Client: What is the target, and where does the binder sit on it?

Consultant: It is a polymerase beta nucleotidyltransferase domain-containing protein from Bacillota, possibly just one domain of it. The site spans a helix, a strand and nearby loops, mixing charged and nonpolar side chains. Everything I say about structures and binding is computed rather than measured.

Client: The target sequence is: MLSDKSLEKIKRVFSDFDDVKAVYLFGSYADNKENRFSDIDLGILLKDKYDKKIKLDILSEMAEIGFCKVDLVILNEAPILMKYEIVKHNKLIYKKDNFDSNSYFSSVIRRYLDFNPFLEVQNKYFKERLLNGK

The starting 71-residue minibinder is: QHFYIPPFKSERAFNDFLQYLIRTARKEAPSLSDDEAKRLAEEALQRHKNAPSGDASSVQRSFVEELYKYL

Predicted starting complex, target first:
């Protein structure tokens, strides 16, 4: 589990990157299953046009504050299954003031359900049971 | 063959960080072959072996600087 002090350092790193709209924590640190060999897994949502070096720049700044094993995933281009895995626990650790995180979260969930026919069928049965009182 | 392995207290910790560097090179610079990614990671660690650095962050920063050449 990341300490409040560590989270503040991480937030300050990302506040210096204007192209970053939001950052989600996922993986073992989000699930409180990390060990001393675990990477810190971060999903980053960027502006539509961003510096191609941004991932390497972020890795360098994270190392400067003591986090030398970071795995970054750019949400913008990730497959929908990956987007879902990153955002499903809603561990949002940084966002710009004008970023609508509820809208983004909802859009990912909706697209995930639409994309995965097996889950759509199961969710249809679940919804029908709830609506009918069964 | 290893003169000094900063900032690692065990061979397991060193190998774990080496594997992290290899994975990162392949992910961030996909034009690299498997052998090239391994070589860059190993060279980053070797450059710091005889230095008084002892800091995994300095190894990681040096490695990132090398990866910029392949973007």
């Amino acid at each position: 589990m990341l300490s409040d002090k560590s989270l503040e350092k991480i937030k300050r790193v990302f506040s210096d990157f204007d192209d970053v709209k939001a950052v989600y924590l996922f993986g073992s640190y989000a699930d409180n299953k990390e060990n001393r060999f675990s990477d810190i897994d971060l999903g980053i949502l960027l502006k539509d046009k961003y510096d191609k070096k941004i991932k390497l720049d972020i890795l360098s700044e994270m190392a400067e504050i003591g986090f030398c094993k970071v795995d970054l995933v750019i949400l913008n281009e990730a497959p929908i299954l990956m987007k879902y895995e990153i955002v499903k626990h809603n561990k949002l650790i940084y966002k710009k003031d004008n970023f609508d995180s509820n809208s983004y979260f909802s859009s990912v969930i909706r697209r995930y359900l639409d994309f995965n026919p097996f889950l759509e069928v199961q969710n249809k049965y679940f919804k029908e049971r709830l609506l009918n009182g069964k | 063959q290893h003169f000094y392995i900063p900032p690692f207290k065990s061979e397991r910790a060193f190998n774990d960080f080496l594997q992290y560097l290899i994975r990162t090179a392949r992910k961030e610079a996909p034009s690299l072959s498997d052998d090239e990614a391994k070589r860059l990671a190993e060279e980053a660690l070797q450059r710091h072996k005889n230095a008084p650095s002892g800091d995994a962050s300095s190894v990681q920063r040096s490695f990132v600087e090398e990866l910029y050449k392949y973007l």

With that as the baseline, what does leucine in place of the binder's Tyr20 do?

Consultant: Tyr20, in the first helix, lies against the target's Asp39, Cys68, Lys69 and Val70 and hydrogen-bonds to the Val70 backbone. The candidate scores far below the baseline. No reliable binding arrangement emerges, perhaps because leucine lacks both the broad ring and the hydroxyl.

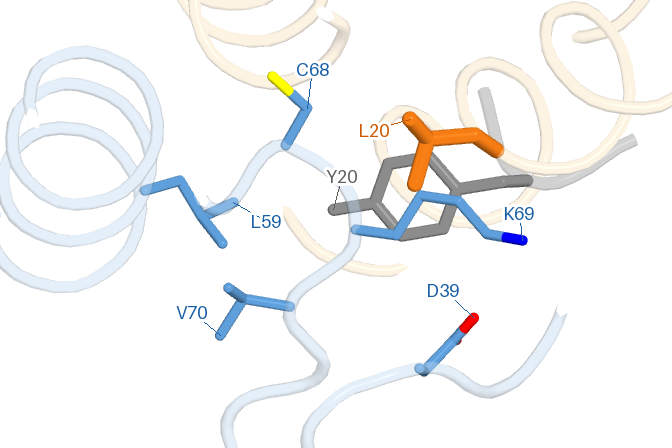
Leucine (orange) replacing Tyr20 (gray), overlaid on the baseline pose, with target Asp39, Cys68, Lys69 and Val70 in blue. The close-ups each come from a single predicted structure, whose polar contacts are dashed; the text counts only contacts that most of the models share.

Client: And glutamate in place of Leu67?

Consultant: Leu67, in the binder's third helix, rests on target Leu56. Predicted affinity decreases sharply. The binder's position becomes uncertain, plausibly because a charge disrupts a nonpolar contact.

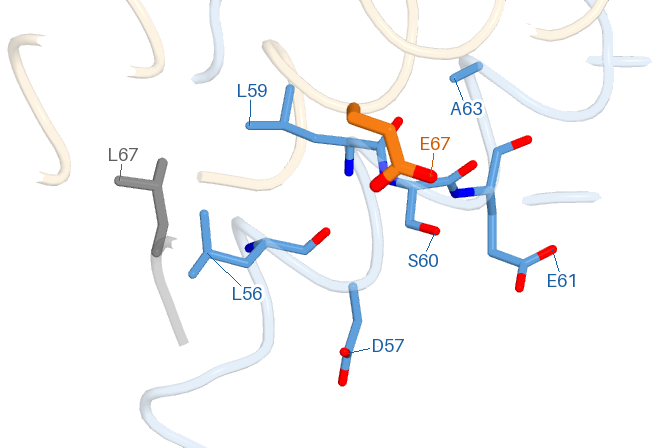
Glutamate replacing Leu67, overlaid on the baseline pose near target Leu56 and Asp57.

Client: What about alanine in place of Tyr20?

Consultant: This is the tyrosine that spans target Asp39 and Cys68 through Val70. The modelled interaction gets much weaker. There is no dependable pose, and a methyl group probably leaves most of that surface uncovered.

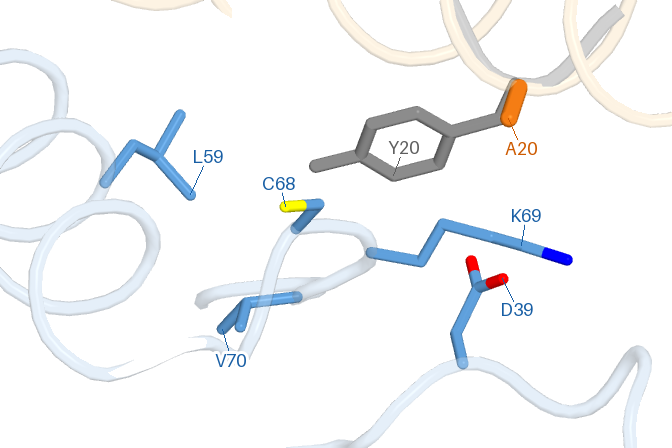
Alanine replacing Tyr20, overlaid on the baseline pose near target Asp39, Cys68, Lys69 and Val70.

Client: How does aspartate in place of Val64 fare?

Consultant: Val64, in the third helix, also touches target Leu56. The replacement is computed to be highly unfavorable. The complex cannot be modelled with confidence; burying a carboxylate against leucine likely costs too much lost hydration.

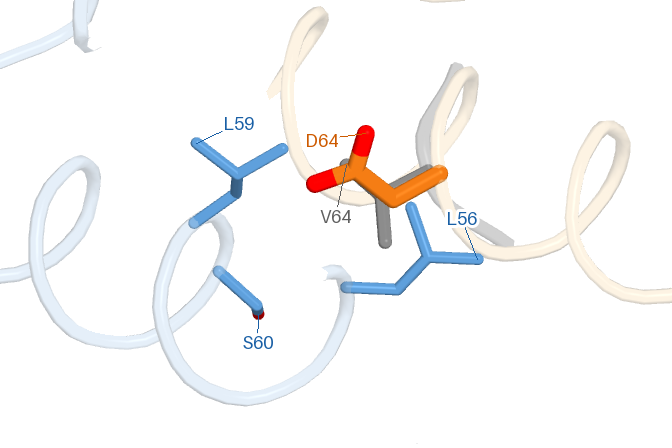
Aspartate replacing Val64, overlaid on the baseline pose near target Leu56, Leu59 and Ser60.

Client: And glutamate in place of Tyr20?

Consultant: The tyrosine covers target Asp39 and Lys69 and bonds to the Val70 backbone. This candidate scores far below the baseline. Its placement is unreliable, and since small, nonpolar and acidic replacements fare alike, I infer that the site favors tyrosine's ring, hydroxyl or both.

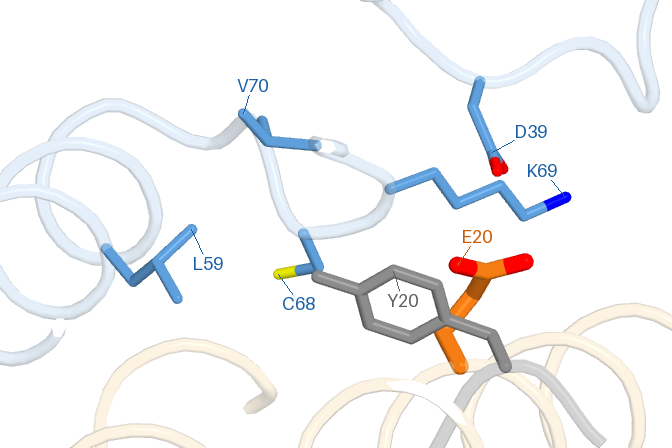
Glutamate replacing Tyr20, with target Asp39, Cys68, Lys69 and Val70.

Client: What happens with glutamate in place of Ser57?

Consultant: Ser57, in the third helix, touches target Ala63. Predicted affinity is essentially unchanged, and the serine stays. Glutamate keeps that contact, while binder Arg61 loses its salt bridge to target Glu64, apparently at little net cost.

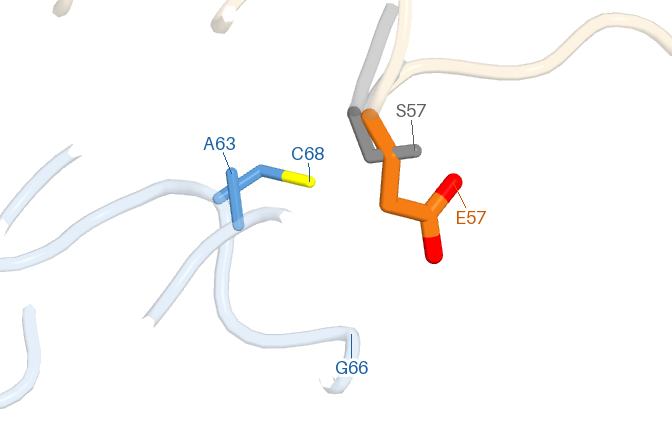
Glutamate replacing Ser57, with target Ala63, Gly66 and Cys68.

Client: And leucine in place of Tyr68?

Consultant: Tyr68, in the third helix, leans on target Leu56 and hydrogen-bonds to the side chain and backbone of Asp57. The candidate scores level with the baseline and is not kept. Leucine touches target Lys53 and Leu56; binder Gln60 gains contact with target Cys68, while Tyr20 leaves target Asp39. The new packing may offset the lost hydrogen bonds.

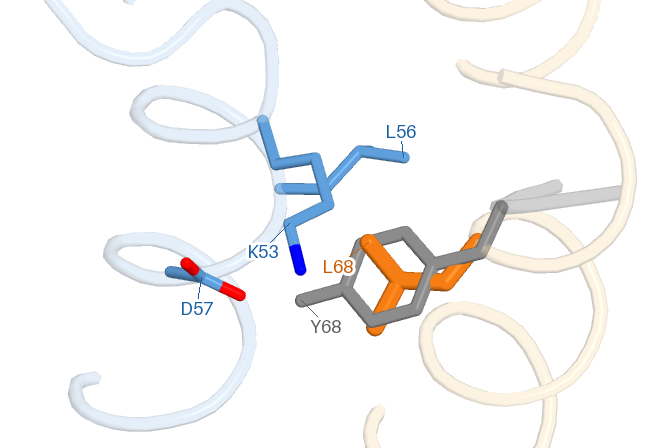
Leucine replacing Tyr68, with target Lys53, Leu56 and Asp57.

Client: What about arginine in place of Tyr68?

Consultant: Again, the tyrosine contacts target Leu56 and Asp57. Predicted affinity increases, and this becomes the baseline. Arginine still lies along Leu56 and forms a salt bridge with Asp57, while binder Gln60 reaches target Cys68. A long hydrocarbon stem with a positive tip seems to suit a leucine beside an acid.

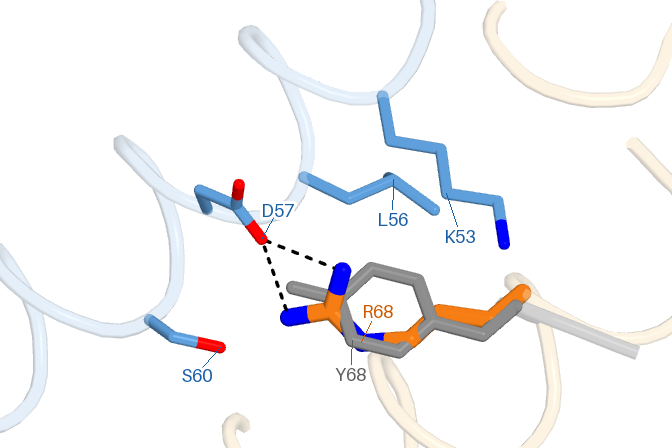
Arginine replacing Tyr68, with target Lys53, Leu56, Asp57 and Ser60.

Client: How about leucine in place of Asp16?

Consultant: Asp16, in the first helix, touches target Phe37 and forms a salt bridge with Lys69. The modelled interaction gets much weaker. Leucine retains the Phe37 contact but cannot pair with the lysine, which suggests the charge matters most here.

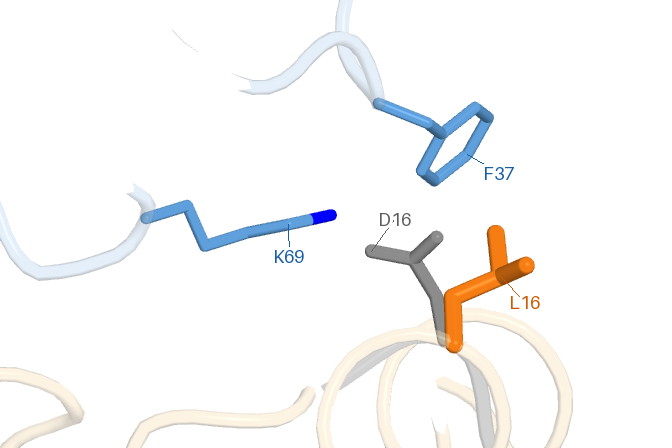
Leucine replacing Asp16, with target Phe37 and Lys69.

Client: And arginine in place of Phe17?

Consultant: Phe17, in the same helix, sits against target Cys68 and Lys69. The replacement is computed to be unfavorable. Arginine touches Cys68 and hydrogen-bonds to its backbone but loses Lys69, and binder Gln60 loses a hydrogen bond to the target's Leu59 backbone. A neutral ring is probably a better neighbor for lysine than another positive charge.

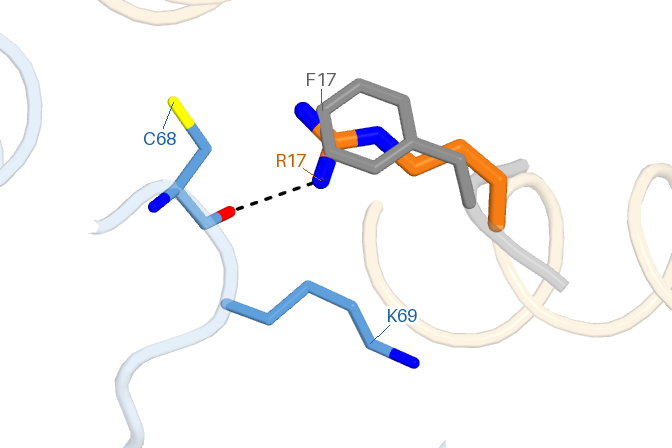
Arginine replacing Phe17, with target Cys68 and Lys69.

Client: What does tyrosine in place of Arg61 do?

Consultant: Arg61, in the third helix, forms a salt bridge with target Glu64. Predicted affinity decreases greatly. Tyrosine makes no lasting target contact, and binder Gln60 again loses its bond to target Leu59. The missing bridge may contribute, but it also vanishes harmlessly with glutamate at binder position 57, so the contacts do not fully explain the drop.

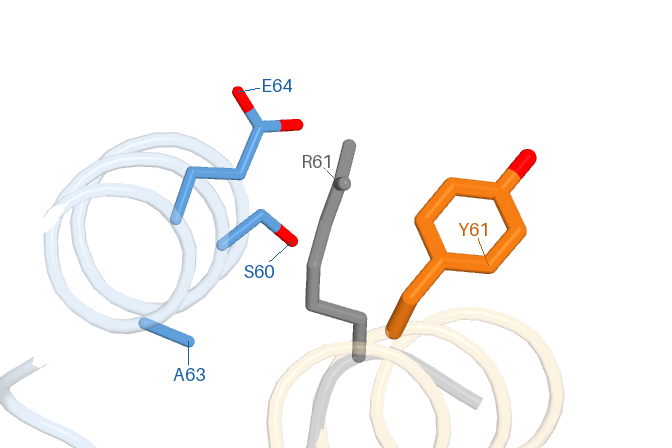
Tyrosine replacing Arg61, with target Ser60, Ala63 and Glu64.

Client: And lysine in place of Glu28?

Consultant: Glu28, in the first helix, lies against target Lys55 and Leu56 and pairs with the Lys55 charge. The candidate scores far below the baseline. No convincing pose results, likely because attraction becomes repulsion where binder Lys27 already sits close to Lys55.

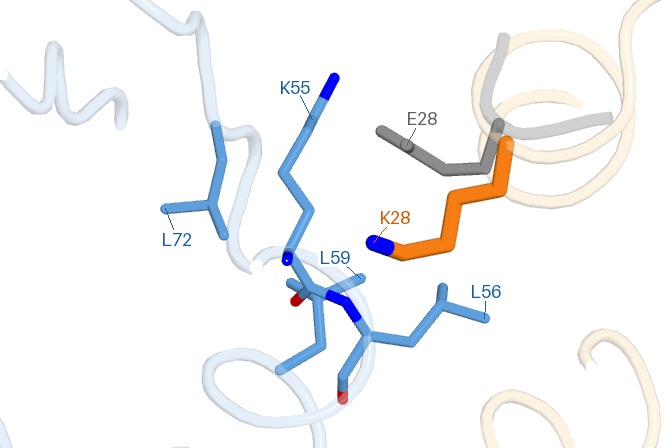
Lysine replacing Glu28, overlaid on the baseline pose near target Lys55 and Leu56.

Client: What about glutamine in place of Arg68?

Consultant: Arg68 contacts target Leu56 and bridges to Asp57. The modelled interaction gets weaker. Glutamine keeps only Leu56, and binder Ser57 and Gln60 lose hydrogen bonds to the target backbone at Ala63 and Leu59, though Ser57 still touches Ala63. This supports the positive charge as the source of arginine's advantage.

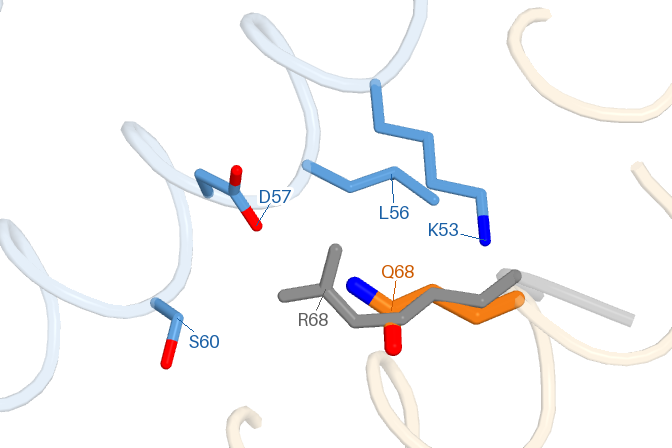
Glutamine replacing Arg68, with target Lys53, Leu56, Asp57 and Ser60.

Client: And arginine in place of Tyr4?

Consultant: Tyr4, in the binder's opening loop, has no persistent target contact. The replacement is computed to be neutral and is left out. Arginine finds no partner either, presumably lying too far away.

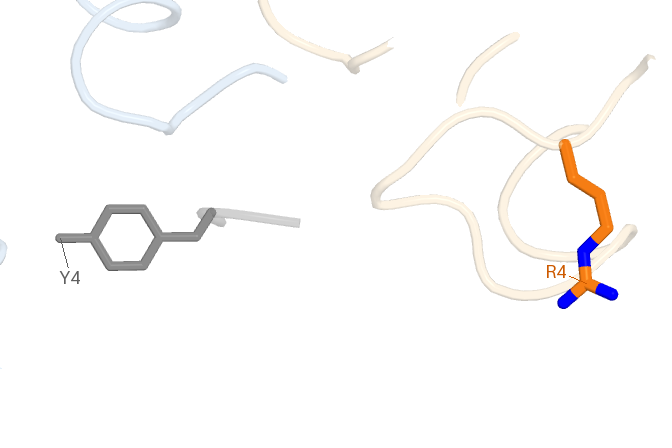
Arginine replacing Tyr4, with the baseline binder overlaid on the new pose and no target residue close enough to draw.

Client: How does phenylalanine in place of Leu67 fare?

Consultant: This is the leucine resting on target Leu56. Predicted affinity decreases steeply. The binder has no well-defined placement. Since phenylalanine is nonpolar yet fares like glutamate, shape probably matters as well, either at the interface or within the binder's fold.

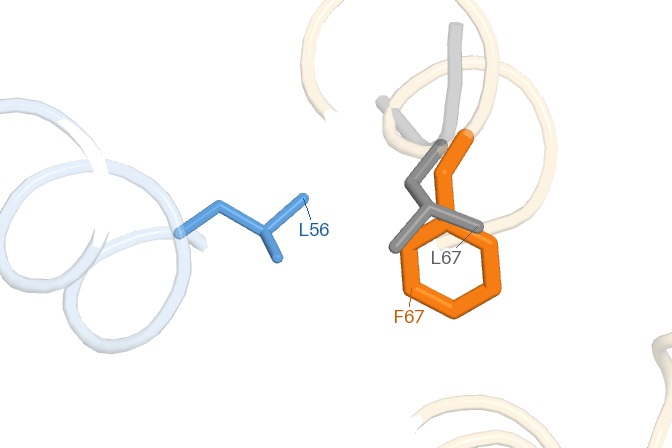
Phenylalanine replacing Leu67, overlaid on the baseline pose near target Leu56.

Client: And phenylalanine in place of His2?

Consultant: His2, in the opening loop, makes no consistent target contact. The candidate scores about even with the baseline, so histidine stays. The new ring also stays clear of the target, and an added contact between binder Arg61 and target Ala63 seems to count for little.

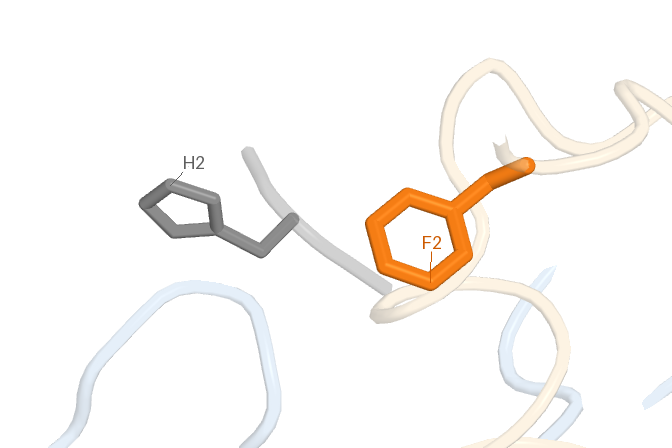
Phenylalanine replacing His2, with the baseline binder overlaid on the new pose and no target residue close enough to draw.

Client: What about valine in place of Leu71?

Consultant: Leu71, the binder's terminal residue, touches target Lys53 and Leu56. The modelled interaction gets stronger, making this the baseline. Valine keeps Leu56 and gives up Lys53, while binder Arg61 gains contact with target Ala63. A shorter side chain may let the helix settle better, though the contacts do not establish why.

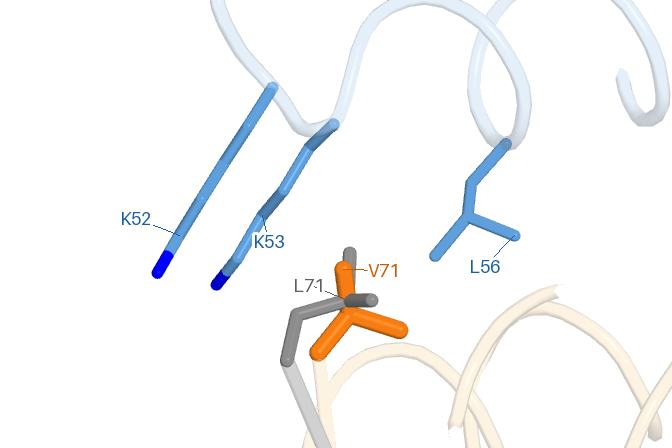
Valine replacing Leu71, with target Lys52, Lys53 and Leu56.

Client: And glutamate in place of Ala13?

Consultant: Ala13, in the first helix, only grazes target Phe37. Predicted affinity holds steady, and alanine is retained. Glutamate contacts Phe37 and forms a salt bridge with target Arg36, but a pair at the interface's edge may barely repay the water it displaces.

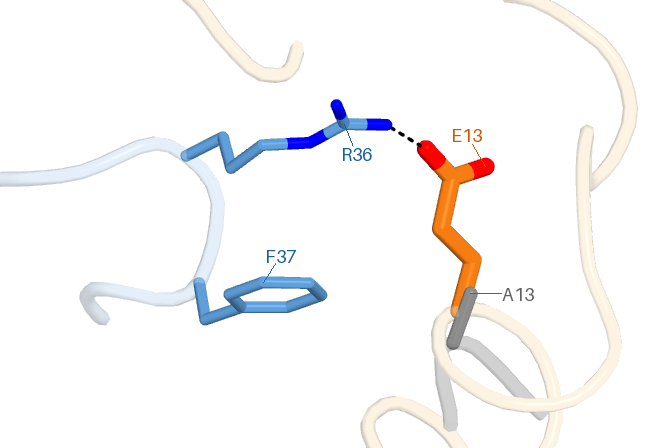
Glutamate replacing Ala13, with target Arg36 and Phe37.

Client: Which design comes out best overall?

Consultant: The one with arginine in place of Tyr68 and valine in place of Leu71. It scores far above the start, with a confidently predicted interface.

Its sequence is: QHFYIPPFKSERAFNDFLQYLIRTARKEAPSLSDDEAKRLAEEALQRHKNAPSGDASSVQRSFVEELRKYV

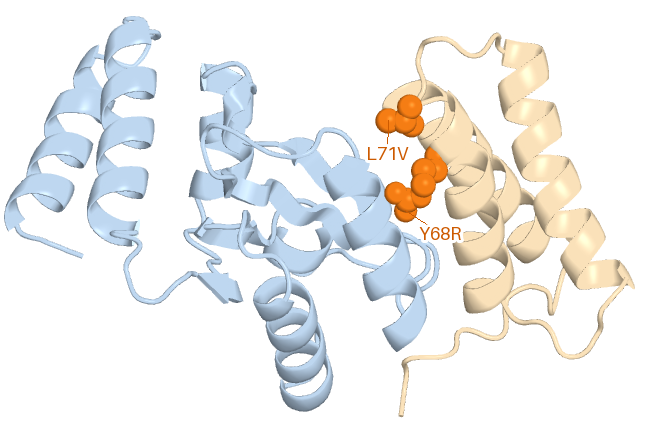
The final complex, with the target pale blue, the binder pale orange and the changed side chains as orange spheres.

Client: So what does this target want from a binder?

Consultant: On the binder's first helix, the predictions favor Tyr20 reaching the target's Val70 backbone, Phe17 against target Cys68 and Lys69, and acids at 16 and 28 facing target Lys69 and Lys55. At the binder's other end, they favor compact nonpolar side chains, Val64, Leu67 and Val71, around target Leu56, with arginines at 61 and 68 facing target Glu64 and Asp57.

They disfavor acids at binder positions 64 and 67, a bulky ring at 61 or 67, positive charges at 17 or 28, and giving up Asp16 or Tyr20. The replacements tried at binder positions 2, 4, 13 and 57 make little predicted difference, so an added contact alone is no promise of a gain.